Biochemist: The target is a minor tail protein, or possibly one domain of it: MASIDYVAKHIKDPDAVLDYPLGWKDWLVPGDTIVNATATLAGGTAAIDQVEHTNDVVTVWLSGGVVGQKCEITVHIVTDQGREDDRTILVTVKQR

The starting binder is a nanobody, with both chains numbered sequentially rather than by an antibody scheme: DVQLVESGGGLVQPGGSLRLSCAASGDISRIKAMGWYRQAPGKQRELVATIIRSGITNYADSVKGRFTISRDNAKNTVYLQMNSLRPEDTAVYYCNAGVQIAPGTVEQYWGQGTLVTVSS

Backbone model:
């Protein structure tokens, strides 16, 4: 049985527009920083509104979705030293 | 495909003002958000301000109350009005866009940068 390792799991109300962080501090070598990010949402009807980053955190802003849906957001980063990595979070849409 | 072209950088004295512009061209209907980052000499790139398609804005704490991001949809241009400039605002300022490149996928795109120098 295959499983997906999520770095975090979250809950989102369908009416909320919320930011969800993914961190790479433990993965980055000293002096390296995030310089680009791509975010992919799979599952459900939520939408990615924005992708932002700091030196070691990517933040993805989400809107929409329907109660009961589960959304996987996979973020791909490129670093200043030319390294690349993927991390995935799970967002479950629930009424609040 | 989306291209971003910055303009408006230059030399200004402390306390002065400057307005940066970023014109977007190409598949502009795919742009979900635009914003500004900056990178000072010897420092890492940092987020300055963003505006998403709905008009919601966000600012770094270091620029709140001094900088204003705005958008002219007719010209597909985003502006950064920088007031009360300080020497620590000296940096190359990069335009950034979040572009939908496929269903459910948003990628960051970057301009070439424009230099802002705040010096007496």
């Amino acid at each position: 049985m295959a499983s997906i390792d999520y770095v975090a799991k979250h809950i989102k109300d369908p009416d909320a527009v919320l930011d969800y962080p993914l961190g790479w501090k433990d993965w980055l070598v000293p002096g390296d920083t995030i310089v680009n990010a791509t975010a992919t949402l799979a599952g459900g009807t939520a939408a990615i509104d924005q992708v932002e980053h700091t030196n070691d955190v990517v933040t993805v802003w989400l809107s929409g979705g329907v109660v009961g849906q589960k959304c996987e957001i996979t973020v791909h980063i490129v670093t200043d030293q030319g390294r690349e990595d993927d991390r995935t979070i799970l967002v479950t849409v629930k009424q609040r | 495909d989306v291209q971003l072209v910055e303009s408006g950088g230059g030399l200004v004295q402390p306390g002065g003002s400057l307005r940066l512009s970023c014109a977007a061209s190409g598949d502009i209907s795919r742009i979900k958000a635009m914003g500004w980052y900056r990178q000072a000499p010897g420092k890492q790139r940092e987020l300055v301000a963003t505006i998403i398609r709905s008009g919601i804005t966000n600012y770094a704490d270091s620029v709140k109350g001094r900088f204003t991001i705005s958008r002219d949809n007719a010209k597909n241009t985003v502006y950064l009005q920088m007031n009360s400039l300080r020497p620590e605002d000296t940096a190359v300022y990069y335009c950034n866009a979040g572009v939908q490149i496929a269903p459910g996928t948003v990628e960051q795109y970057w301009g070439q940068g424009t230099l802002v120098t705040v010096s007496s």

Where does it sit?

Structural biologist: Mainly along two target strands, Val35 to Leu41 and Ile48 to His53. All structures here, and all verdicts on whether binding rises, falls or holds, are computed rather than measured.

Biochemist: Binder Gln108, in CDR3, hydrogen-bonds to target Ala37, Val51 and His53. If p.Gln108Phe were made, would predicted binding suffer?

Structural biologist: Yes, severely. No reliable pose emerges. A rigid aromatic ring probably fits poorly between the strands.

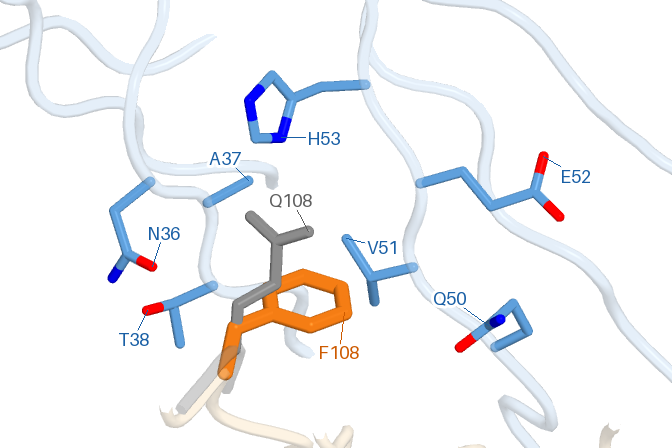
The p.Gln108Phe variant overlaid on the parent pose near target Ala37, Val51 and His53, with the old side chain gray, the new orange and target residues blue. The close-ups each come from a single predicted structure, whose polar contacts are dashed; the description keeps to bonds found in a majority of the models.

Biochemist: Lys32, in CDR1, rests against target Asp49. Is p.Lys32Val a poorer binder than the parent sequence, our best so far?

Structural biologist: Yes, far poorer in the prediction, with no dependable placement. Valine may lack the reach and positive charge that suit an aspartate.

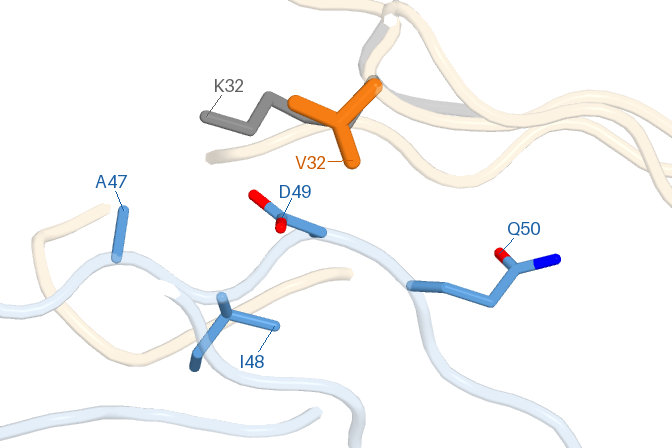
The p.Lys32Val variant overlaid on the parent pose near target Asp49.

Biochemist: Ile56, in CDR2, has no consistent target contact. Which direction does modelled binding move with p.Ile56Met?

Structural biologist: Upward. Methionine packs against target Trp61, presumably because its longer, flexible chain can reach the ring. This becomes the parent sequence.

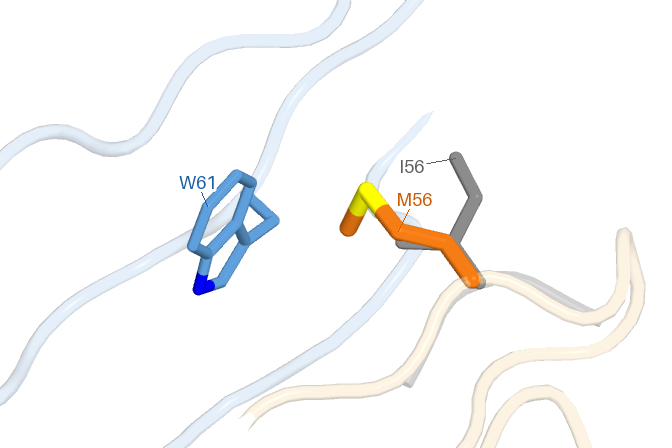
The p.Ile56Met replacement beside target Trp61.

Biochemist: Gly104, in CDR3, shares a backbone hydrogen bond with target Leu41. Would p.Gly104His hurt predicted binding?

Structural biologist: Yes, so glycine stays. Histidine keeps the bond and adds packing on Leu41, so the contacts don't explain the loss. The loop may need glycine's flexibility.

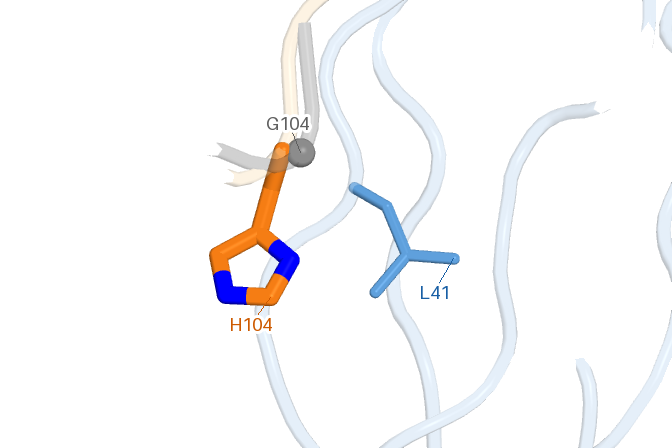
The p.Gly104His replacement beside target Leu41.

Biochemist: Glu107, also in CDR3, lies against target Thr38. Is p.Glu107Asp expected to be a poorer binder?

Structural biologist: No, a better one, and it carries forward. Aspartate keeps that packing and hydrogen-bonds to target Asn36 and Thr38, while binder Gln108 settles against target Ala37. The shorter chain seems to position its carboxylate better.

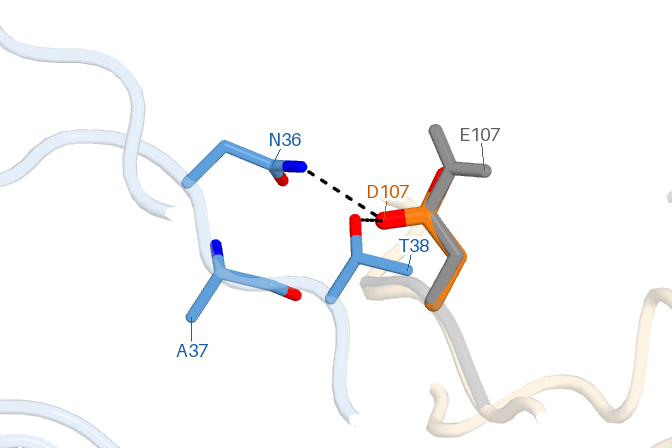
The p.Glu107Asp replacement near target Asn36 and Thr38.

Biochemist: Back to Lys32, which leans on target Asp49. Which way does computed binding go with p.Lys32Ile?

Structural biologist: Sharply downward, with no trustworthy pose, so lysine remains. As with valine, a branched hydrocarbon seems a poor neighbour for that acid.

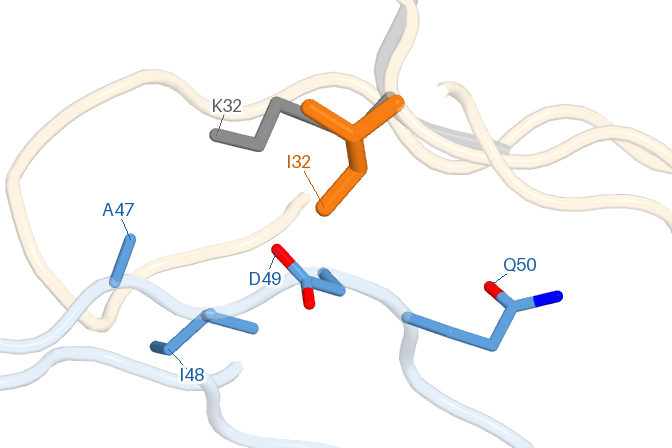
The p.Lys32Ile variant overlaid on the parent pose near target Asp49.

Biochemist: Ala33, in CDR1, touches target Gln50. If p.Ala33Gly were made, would binding suffer?

Structural biologist: No, it is predicted to improve, giving a new parent sequence. Glycine's backbone hydrogen-bonds to target Gln50 and the backbone of Asp49, and binder Asn58 gains a bond to target Glu52. Removing the methyl probably lets the chains approach more closely.

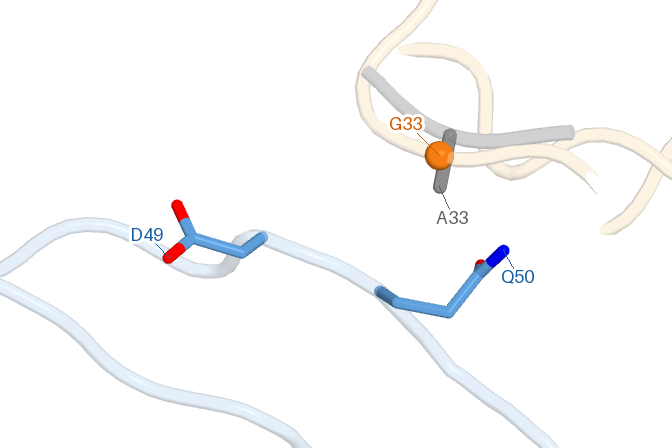
The p.Ala33Gly replacement beside target Asp49 and Gln50.

Biochemist: Asp107 hydrogen-bonds to target Asn36 and Thr38. Does p.Asp107Tyr make a poorer binder?

Structural biologist: Yes, much poorer in the model, and it is dropped. Tyrosine keeps the Asn36 bond but only packs on Thr38, and binder Asn58 loses its bond to target Glu52. The ring is probably too large to serve both neighbours.

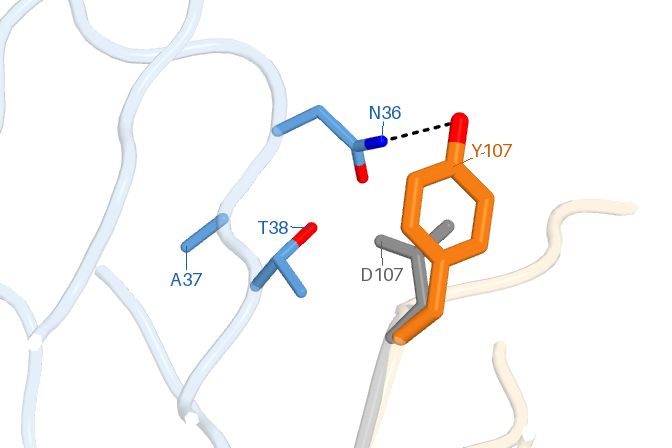
The p.Asp107Tyr replacement near target Asn36 and Thr38.

Biochemist: Gly33 bonds through its backbone to target Asp49 and Gln50. Where does predicted binding go with p.Gly33Met?

Structural biologist: Steeply down, so glycine stays. Methionine packs on Gln50, but both bonds vanish. Binder Lys32 gains a bond to target Ile48, while binder Thr50 loses hold of target Glu52. The side chain likely wedges the surfaces apart.

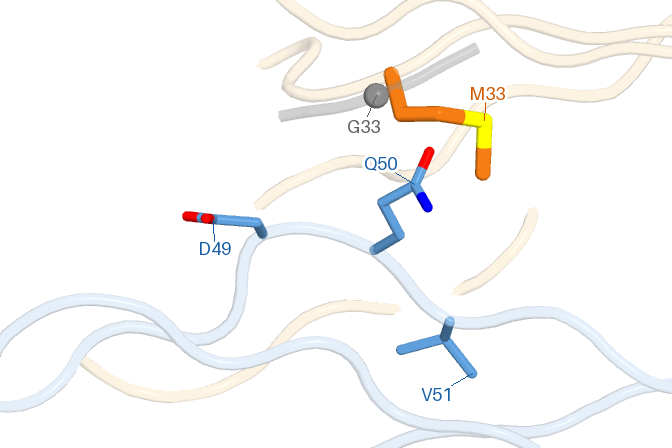
The p.Gly33Met replacement beside target Asp49 and Gln50.

Biochemist: Gln108 packs on target Ala37 and Val51, bonding to both and to His53. Would modelled binding suffer with p.Gln108Met?

Structural biologist: No, it would roughly hold steady, leaving the parent sequence unchanged. Methionine keeps the backbone bond to Ala37 and packs against target Ala37, Val51, Glu52 and His53. That slender fit may offset the hydrogen bonds lost here and at binder Asn58 and Asp107.

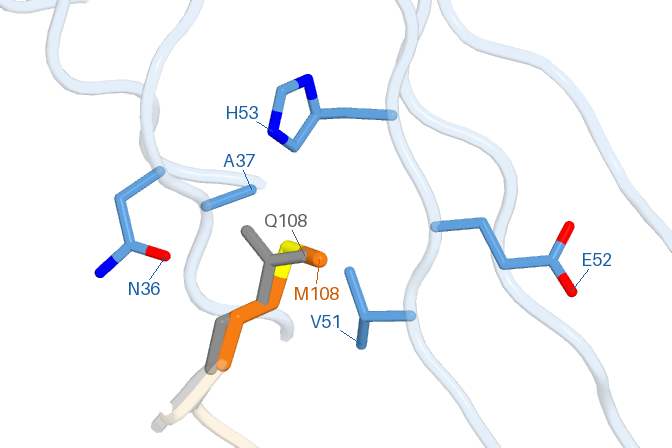
The p.Gln108Met replacement among target Ala37, Val51, Glu52 and His53.

Biochemist: Consider Gly33 again, with its bonds to target Asp49 and Gln50. Is p.Gly33Thr a poorer binder?

Structural biologist: Yes, by a wide predicted margin, so it is discarded. Threonine trades both bonds for packing on Gln50, and contacts with target Glu52 thin out. Even a modest side chain apparently blocks the close approach.

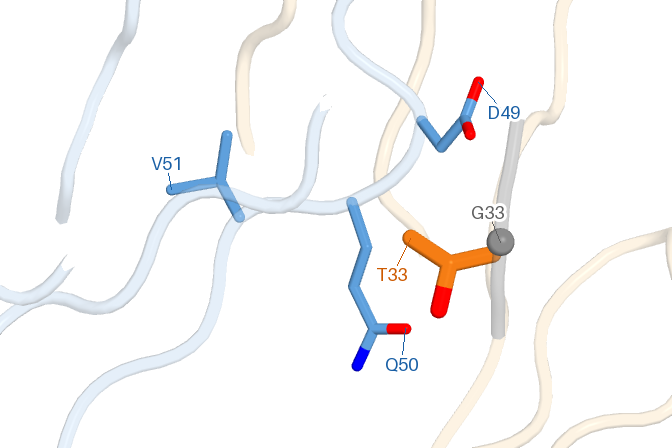
The p.Gly33Thr replacement beside target Asp49 and Gln50.

Biochemist: Ser54, in CDR2, makes no lasting contact with the target. Which direction does computed binding move with p.Ser54Lys?

Structural biologist: Upward, and lysine joins the parent sequence. It makes no stable contact either, so the interface doesn't explain the gain. Long-range attraction to this acidic target is only a guess.

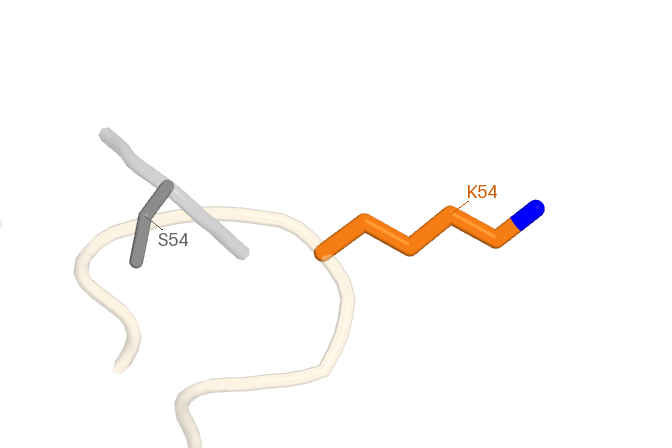
The p.Ser54Lys replacement, with the old binder overlaid on the new pose and no target residue close enough to draw.

Biochemist: Asn58, in CDR2, now only grazes target Glu52. If p.Asn58Leu were made, would binding suffer?

Structural biologist: No, it is expected to stay about level, and asparagine is retained. Leucine reaches target Trp61 and binder Arg53 meets target Val17, but binder Ile52 leaves target Asp49. These changes may cancel.

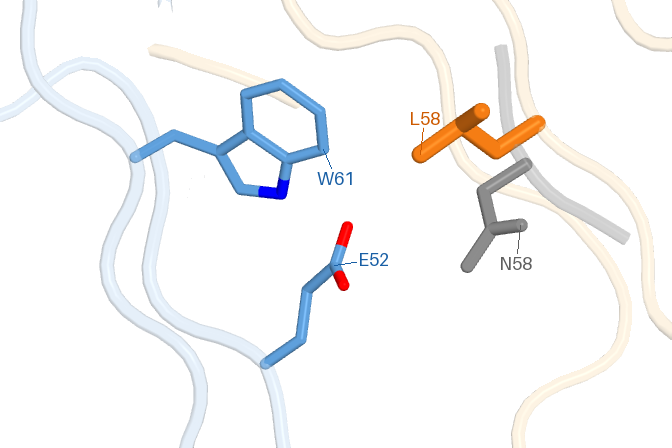
The p.Asn58Leu replacement near target Glu52 and Trp61.

Biochemist: Asp107 still bonds to target Asn36 and Thr38. Is p.Asp107Asn a poorer binder than the parent sequence?

Structural biologist: No, about equivalent in the prediction, and aspartate stays. Asparagine makes the same contacts, suggesting that size and hydrogen bonding matter more here than charge.

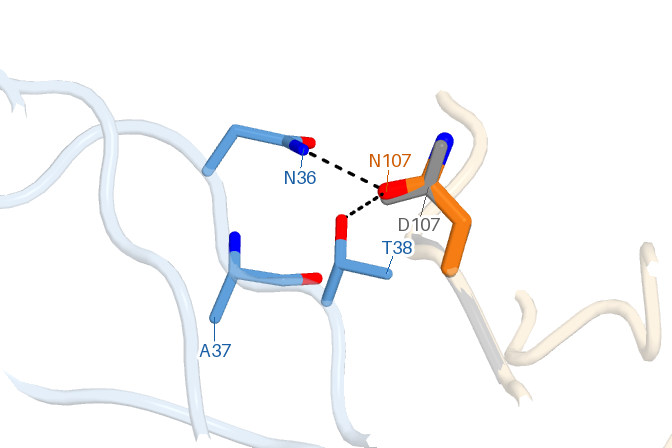
The p.Asp107Asn replacement near target Asn36 and Thr38.

Biochemist: Gln108 links target Ala37, Val51 and His53. Which way does predicted binding move with p.Gln108Tyr?

Structural biologist: Far downward, with no convincing pose, so glutamine remains. Since methionine is tolerated and phenylalanine is not, aromatic bulk is the likely problem, and a hydroxyl doesn't rescue it.

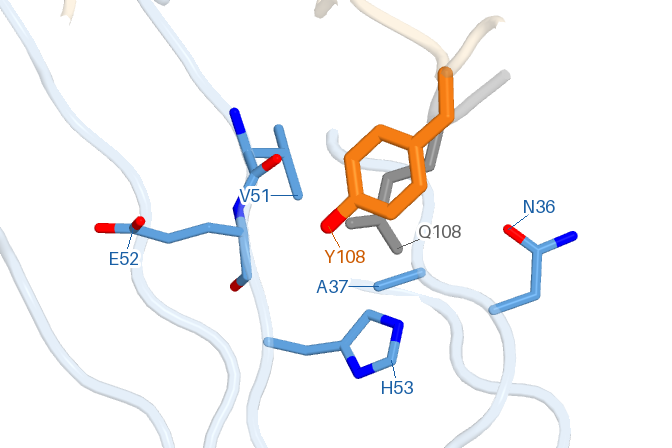
The p.Gln108Tyr variant overlaid on the parent pose near target Ala37, Val51 and His53.

Biochemist: Thr105, in CDR3, hydrogen-bonds to target Thr40. Would p.Thr105His harm modelled binding?

Structural biologist: Yes, greatly, so threonine stays. Histidine still bonds to Thr40 and also packs on it, while binder Asp107 loses its bond to target Asn36. That hardly explains so large a drop, though threonine may better support the loop's extended shape.

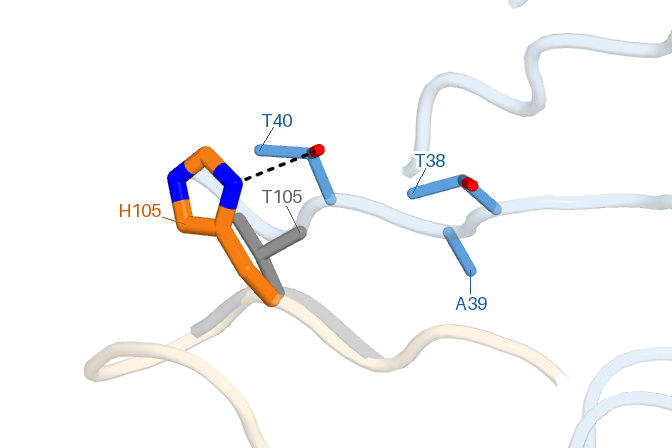
The p.Thr105His replacement beside target Thr40.

Biochemist: Which design is best overall?

Structural biologist: The one carrying p.Ala33Gly/p.Ser54Lys/p.Ile56Met/p.Glu107Asp, which has a confidently modelled interface and is predicted to bind far better than the start: DVQLVESGGGLVQPGGSLRLSCAASGDISRIKGMGWYRQAPGKQRELVATIIRKGMTNYADSVKGRFTISRDNAKNTVYLQMNSLRPEDTAVYYCNAGVQIAPGTVDQYWGQGTLVTVSS

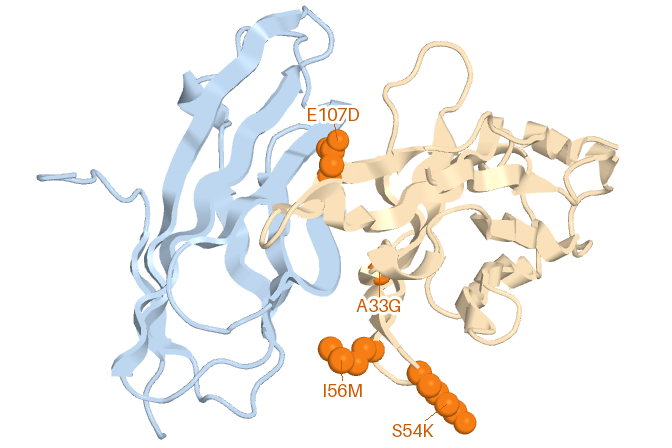
The final complex, with the target pale blue, the binder pale orange and side chains that differ from the start as orange spheres.

Biochemist: What does this target want from a binder?

Structural biologist: The predictions favor a CDR3 that pairs like a strand, with binder Gly104, Val106 and Gln108 bonding to the backbone of target Leu41, Ala39 and Ala37. Along it they prefer glycine at 104, threonine at 105, a short polar aspartate or asparagine at 107, and a slender glutamine or methionine at 108.

Facing target Asp49 and Gln50, they favor binder Lys32 and a bare backbone at Gly33. In CDR2, flexible, hydrophobic Met56 covers target Val17 and Trp61, while Lys54 helps for unclear reasons. Binder Tyr37, Gln44, Arg45, Leu47, Thr50, Ile52 and Trp110 complete the interface, though no variant tests them.

The predictions argue against rings at binder positions 104, 105, 107 and 108, branched hydrophobic residues at 32, and any side chain that crowds the backbone at 33.